Designing a minibinder against a lactococcin 972 family bacteriocin

The starting design is a 79-residue minibinder whose first two helices are joined by a loop, and it has no settled position on its target, a lactococcin 972 family bacteriocin from Bacillales. All structures and outcomes here are computed predictions, not measurements.

Target: MFKFKTIAAGVLALGLLASNSTAFAYSSSGQTFTKSWEKSSTGTNWVINYGFNDLFINEDYTHTKHMTRSHIAQVVNGNGSHADSDKAGNWAGIEVTHKGSTIYYYIK

Starting design: GSEKEFSPEAVKEEEEAAIAFFRHMLFRHERARQRGEEFLDEEDREEMIAFVNRVRNSVLANNPEVSKLADSMMEALEQ

Co-folded model of the target and the binder:
Amino acid sequence: MFKFKTIAAGVLALGLLASNSTAFAYSSSGQTFTKSWEKSSTGTNWVINYGFNDLFINEDYTHTKHMTRSHIAQVVNGNGSHADSDKAGNWAGIEVTHKGSTIYYYIK
Amino acid sequence: GSEKEFSPEAVKEEEEAAIAFFRHMLFRHERARQRGEEFLDEEDREEMIAFVNRVRNSVLANNPEVSKLADSMMEALEQ
């Protein structure tokens, strides 16, 4: 059994990022939680990859990059809301033990 | 299980799952690199090598994207 830590870094200081820009939400609608999957979306200067990983432990995840702003990758599932942040040009990413039937994914 | 259901649809589903999984792990490798963190501990690294080799030795490796991502995974795991 893999020993990946799925513990989100506690509440990453969401107030540290300017939340005055755009937040986009995605959901797991139409997906199963039996095999890995990933979807992507892009916008002006940013990308979000989100999905489900089933090899190690079952995880819901969001990975984001924004070329010009600090940004937050967030997952909301049955284990609550968890997030990670990083600077312009760096990937942010959060992986959470899977729980629930509808999962939400955000770039903020 | 032991059932051999290699319909084109089943193979395609497994190919898509492998692609998604490898892209996910390559992202985690890049994030670890950017932050100066360890990508995988030794136990997880050994299990991942075994998994990648199982994919490379399967019908899934006939898909060029799977093969390309598997090669990238092995490079990341050698670091």

Mutations are always in the binder, and each step builds on the running best, initially the starting design.

1. Q: Do leucine in place of His24 and asparagine in place of Arg28 raise, lower, or preserve predicted binding? A: They lower it. Helix 1 loses a polar ring and a positive charge, but neither design docks reliably enough to show which matters.

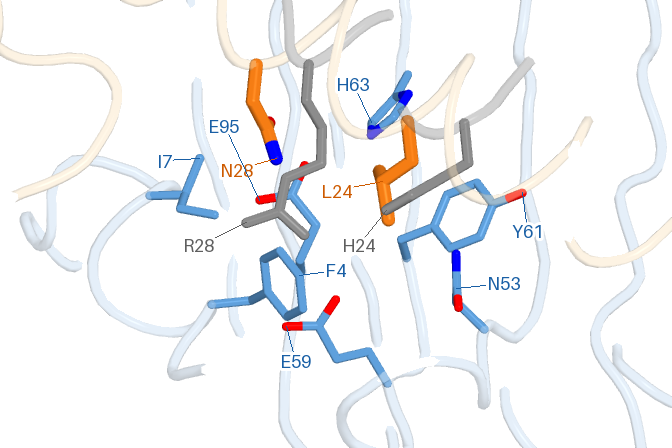
Leu24 and Asn28 with target Asn53, Glu59 and Tyr61, showing old side chains in gray, new ones in orange and target residues in blue. Here and below, any dashes link polar atoms that lie close in one sampled model; the text goes by what most predictions agree on, which may be fewer bonds.

2. Q: Is asparagine in place of Gln34, with valine in place of Glu47, an upgrade for predicted binding? A: No, it's a sideways move. Shortening an amide on helix 1 and removing an acid from helix 2 leaves the placement uncertain, and neither mutation is kept.

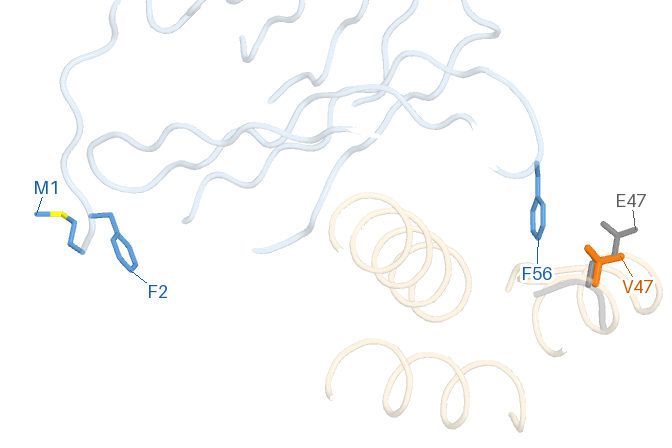
Valine in place of Glu47, with target Met1, Phe2 and Phe56.

3. Q: Up, down, or flat: modelled binding with lysine in place of His24 and valine in place of Glu47? A: Down. Both mutations make the binder more positive, but there are no dependable contacts to explain the decline.

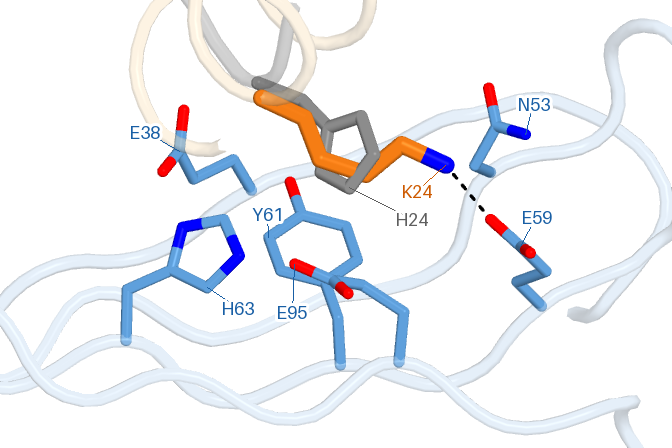
Lysine in place of His24, with target Glu59, Tyr61 and His63.

4. Q: How would glutamate in place of Arg35 and lysine in place of Leu40 change the predicted interaction? A: They would weaken it. A charge reverses on helix 1 and a hydrophobic loop residue becomes charged, with the partners of both unresolved.

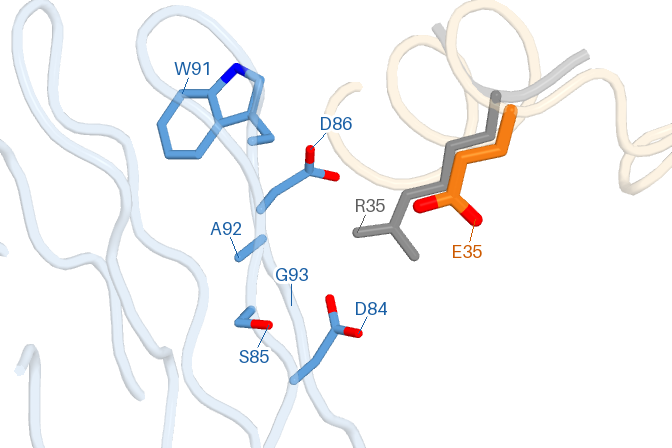
Glutamate in place of Arg35, with target Asp84, Asp86 and Trp91.

5. Q: Could you tell me whether arginine in place of His24 and glycine in place of Asp44 improve or spoil computed binding? A: They spoil it. Arginine is longer than histidine, and glycine may loosen helix 2, though without a clear pose either cause is conjecture.

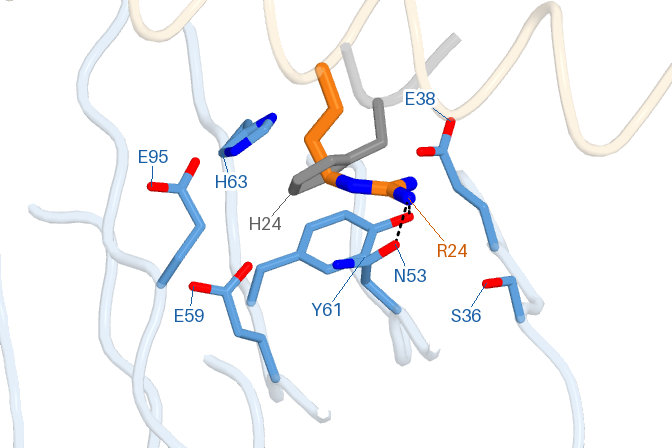
Arginine in place of His24, with target Glu38, Glu59 and Tyr61.

6. Q: What would you expect from tyrosine in place of Phe27 and glutamine in place of Arg31? A: Expect weaker binding, likely. Helix 1 gains a hydroxyl and loses a positive charge one turn away, and the uncertain docking cannot separate their effects.

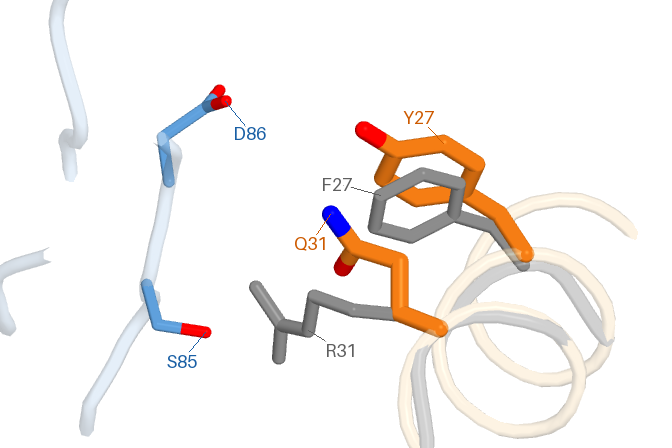
Tyr27 and Gln31 with target Ser85 and Asp86, the old binder laid onto the new pose.

7. Q: Do glutamate in place of Ala17 and glutamine in place of Arg28 raise, lower, or preserve predicted binding? A: They lower it. Helix 1 becomes more negative, which might suit an acidic surface poorly, but no reliable contact confirms this.

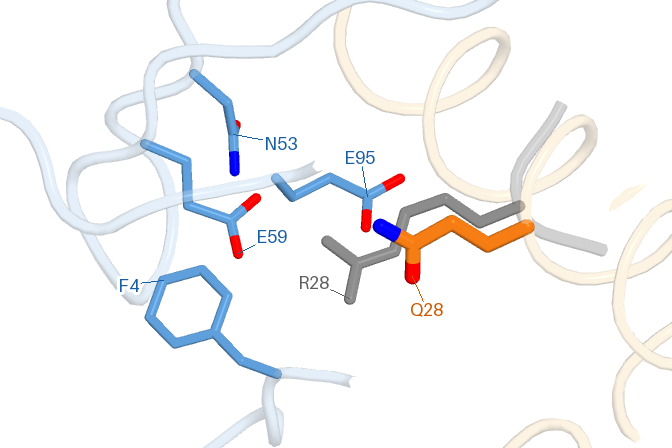
Glutamine in place of Arg28, with target Asn53, Glu59 and Glu95.

8. Q: Is arginine in place of Glu14, with threonine in place of Arg31, an upgrade for modelled binding? A: No, it's a downgrade. Positive charge moves toward the start of helix 1, and the binder still finds no definite seat.

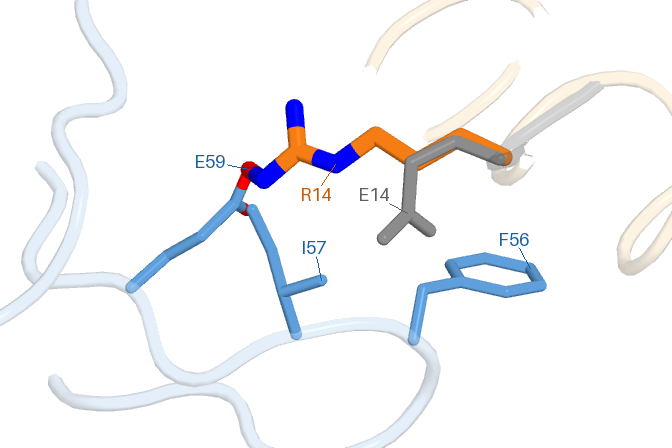
Arginine in place of Glu14, with target Phe56, Ile57 and Glu59, the old binder overlaid on the new pose.

9. Q: Up, down, or flat: computed binding with leucine in place of Ala17 and valine in place of Glu47? A: Down. Each helix gains hydrophobic surface, with no sign that it finds a matching patch on the target.

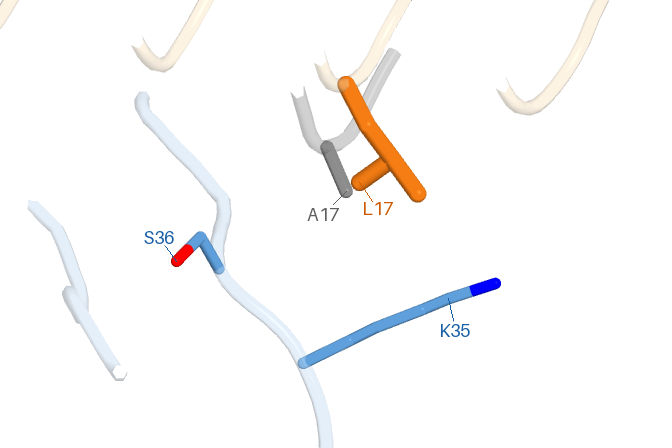
Leucine in place of Ala17, with target Lys35 and Ser36.

10. Q: How would arginine in place of Glu43 and aspartate in place of Glu47 change the predicted interaction? A: They likely wouldn't change it. Reversing one charge and shortening an acid on helix 2 leaves the pose unresolved, and the starting design remains the running best.

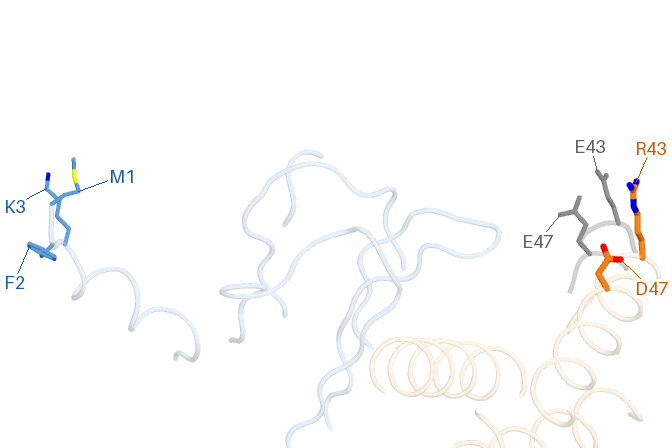
The Arg43 and Asp47 mutations, with target Met1, Phe2 and Lys3.

11. Q: Could you say whether phenylalanine in place of Leu40 and asparagine in place of Asp44 improve or spoil modelled binding? A: They seem to do neither. Asn44 on helix 2 rests against target Phe2, while Phe40 in the loop finds no lasting partner. A visible contact need not bring a gain, and the pair is dropped.

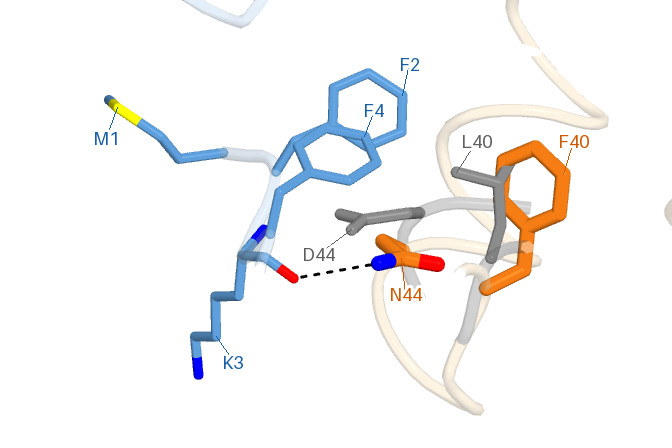
The Phe40 and Asn44 mutations, with target Met1, Phe2, Lys3 and Phe4.

12. Q: What would you expect from asparagine in place of His24 and leucine in place of Glu47? A: Expect roughly unchanged binding. Asparagine may preserve some of histidine's hydrogen bonding, but the placement is too doubtful to tell. Neither mutation is kept.

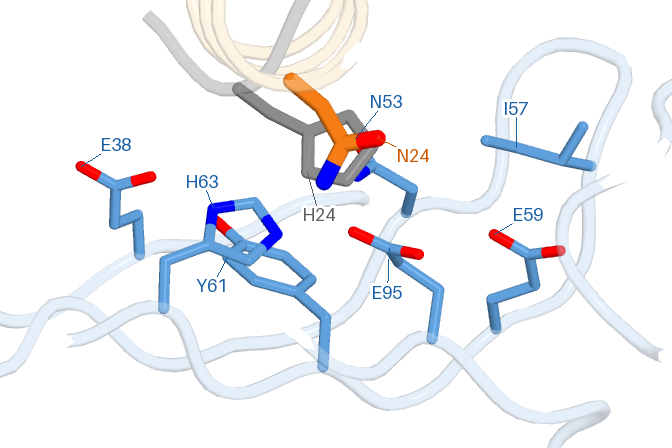
Asparagine in place of His24, with target Asn53, Glu59 and Tyr61.

13. Q: Do isoleucine in place of Met25 and leucine in place of Arg28 raise, lower, or preserve predicted binding? A: They lower it. Long, flexible side chains on helix 1 become branched hydrophobic ones, and no trustworthy pose shows why this costs.

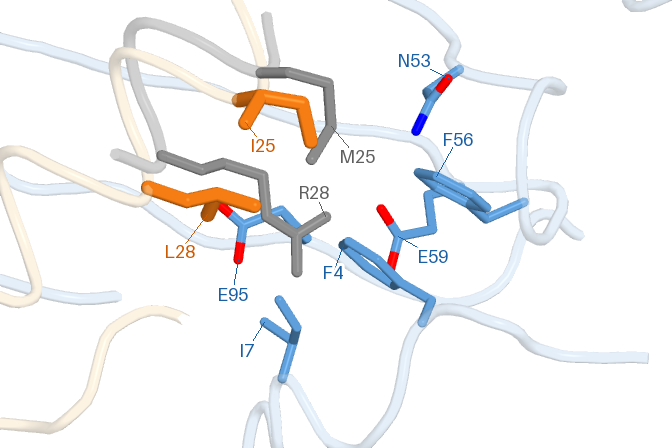
The Ile25 and Leu28 mutations, with target Phe4, Phe56 and Glu59.

14. Q: Is leucine in place of Ala17, with threonine in place of Arg23, an upgrade for computed binding? A: No, it's a downgrade. Leu17 has now appeared in two losing pairs, hinting that bulk is unwelcome there, although the docking remains uncertain.

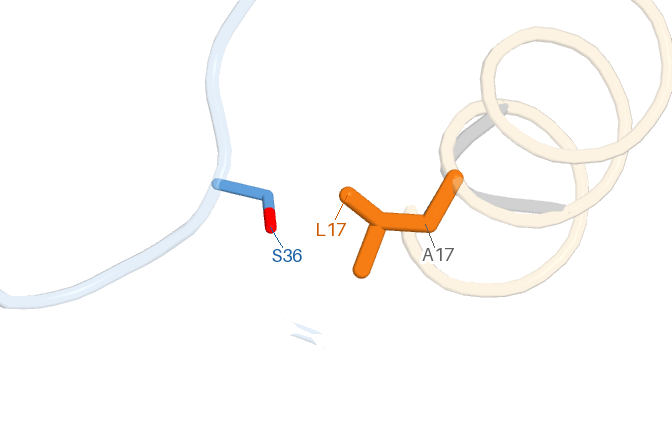
Leucine in place of Ala17, with target Ser36, the old binder superimposed on the new pose.

15. Q: Up, down, or flat: predicted binding with serine in place of Ala17 and tyrosine in place of Phe27? A: Up. The binder now takes a defined position, with helix 1 against the target. Tyr27 lies against target Asn49, His63 and Trp91 and hydrogen bonds to Asn49, while Ser17 only grazes target Ser36, Asp54 and Leu55. Tyrosine plausibly suits a patch that is both aromatic and polar. Yet it lost alongside Gln31 in step 6, so context seems to matter and the credit belongs to the pair. Both mutations enter the running best.

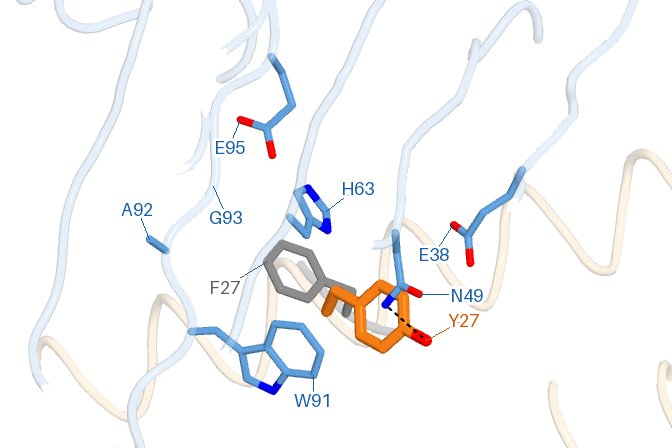
Tyrosine in place of Phe27, with target Asn49, His63 and Trp91.

16. Q: How would tryptophan in place of Ser17 and isoleucine in place of His24 change the modelled interaction? A: They would weaken it. His24 hydrogen bonds to target Glu59 and touches target Tyr61 and Glu95. Ile24 keeps the Tyr61 contact and, like Trp17, meets target Leu55, but cannot make that hydrogen bond. Binder Tyr27 also loses target Asn49, and binder Phe21 loses target Asn53. These losses apparently outweigh binder Arg31's new salt bridges to target Asp84 and Asp86 and its bond to the target's Trp91 backbone. The step 15 design stands.

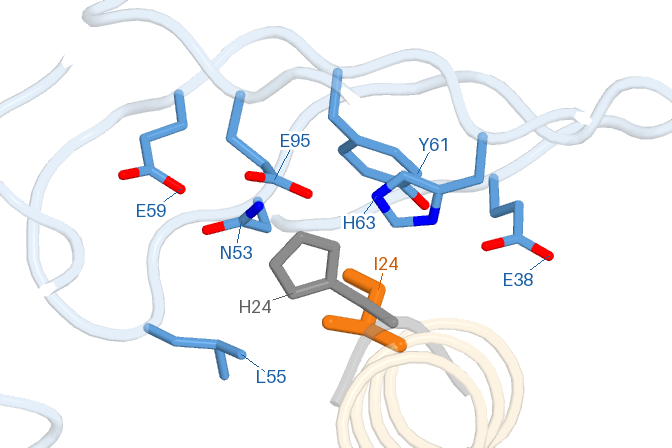
Isoleucine in place of His24, with target Leu55, Glu59, Tyr61 and Glu95.

17. Q: Could you tell me whether isoleucine in place of Val11 and alanine in place of Phe21 improve or spoil predicted binding? A: They improve it greatly. Position 11 has no steady partner before or after. Further along helix 1, Phe21 touches target Asn53, Leu55 and Phe56, whereas Ala21 reaches only Leu55. Binder Met25, Leu40 and Asp44 now gather against target Phe56, and contacts with target Lys3 and Phe4 disappear. Removing the ring may let the binder settle better around the target's hydrophobic loop, though an indirect contribution from Ile11 cannot be excluded. Both mutations carry forward.

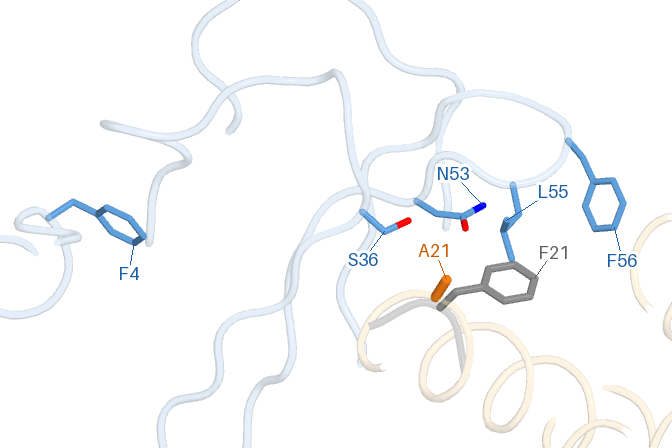
Alanine in place of Phe21, with target Asn53, Leu55 and Phe56.

18. Q: What would you expect from aspartate in place of Ala21 and histidine in place of Arg35? A: Expect stronger binding, probably. Asp21 still touches target Leu55 and adds hydrogen bonds to target Ser36 and Asn53, which may offset the like charge of nearby target Asp54. Arg35's salt bridges to target Asp84 and Asp86 are lost, as His35 merely brushes Asp86. Binder Arg31 perhaps compensates by switching from target Glu95 to Asp84. Binder His24 and Leu40 also let go of target Glu95 and Phe56, respectively. Neither mutation is tested alone, and both join the running best.

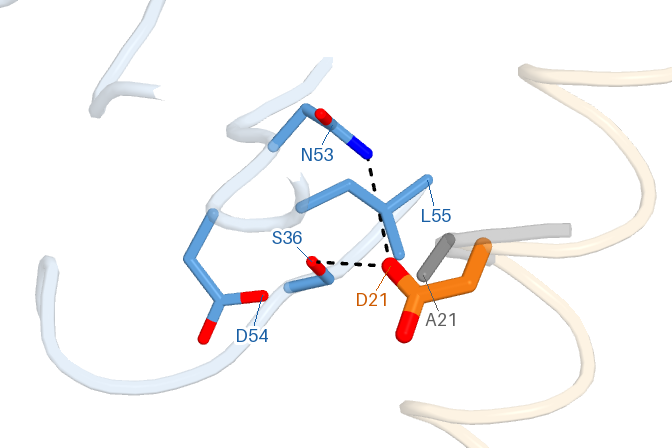
Aspartate in place of Ala21, with target Ser36, Asn53, Asp54 and Leu55.

19. Q: Do alanine in place of His24 and glutamine in place of Arg31 raise, lower, or preserve predicted binding? A: They lower it sharply. His24 fits against target Asn53, Tyr61 and His63, while Ala24 reaches only Tyr61. Arg31 forms salt bridges with target Asp84 and Asp86 and hydrogen bonds to the target backbone at Trp91 and Gly93, a patch that the shorter, neutral Gln31 only skims. Either loss could drive the decline, and new contacts from binder His35 to target Asp86 and binder Glu47 to target Phe56 apparently cannot make up for it. The pair is dropped.

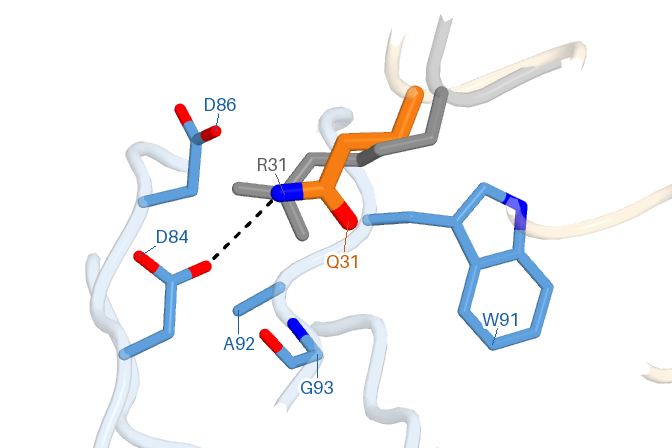
Glutamine in place of Arg31, with target Asp84, Asp86, Trp91 and Gly93.

The overall best is the step 18 design, carrying Ile11, Ser17, Asp21, Tyr27 and His35. It has a confidently modelled interface and is predicted to bind far better than the start.

Final design: GSEKEFSPEAIKEEEESAIADFRHMLYRHERARQHGEEFLDEEDREEMIAFVNRVRNSVLANNPEVSKLADSMMEALEQ

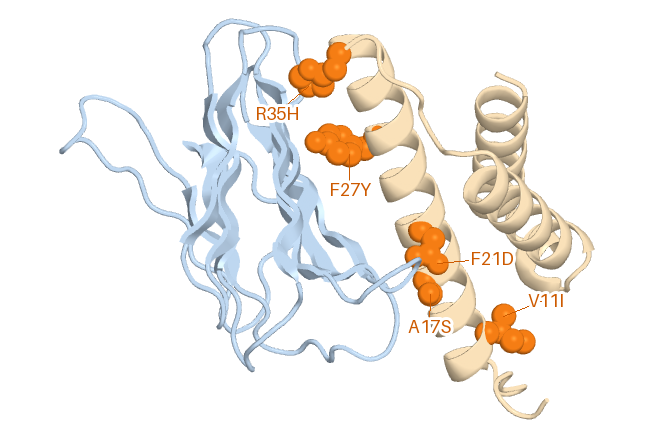
The final complex, with the target pale blue, the binder pale orange and side chains that differ from the start as orange spheres.

What does this target want from a binder? The predictions favor a helix laid against its strands and neighboring loops, with charges matched locally. Binder Glu14 pairs with target Lys35, binder Arg23 with target Glu38, and binder Arg31 with target Asp84 and Asp86. They also favor polar rings at binder positions 24 and 27, with histidine against target Tyr61 and His63, and tyrosine against target His63 and Trp91. In the final design Tyr27 hydrogen bonds to the target's Gly93 backbone, and binder Glu30 and Gln34 help cover target Trp91.

Beside target Leu55, the predictions favor compact residues at binder positions 17 and 21, with a hydrogen bond acceptor at 21. Hydrophobic packing on that leucine comes from binder Met25, Met48 and Phe51, with Met25 also reaching target Phe56.

Because every mutation comes paired, the cautions are inferences. The predictions disfavor bulk at binder positions 17 and 21, aliphatic or long basic replacements for His24, and removal of the arginines at 23, 28 and 31, although the final contacts offer no explanation for Arg28.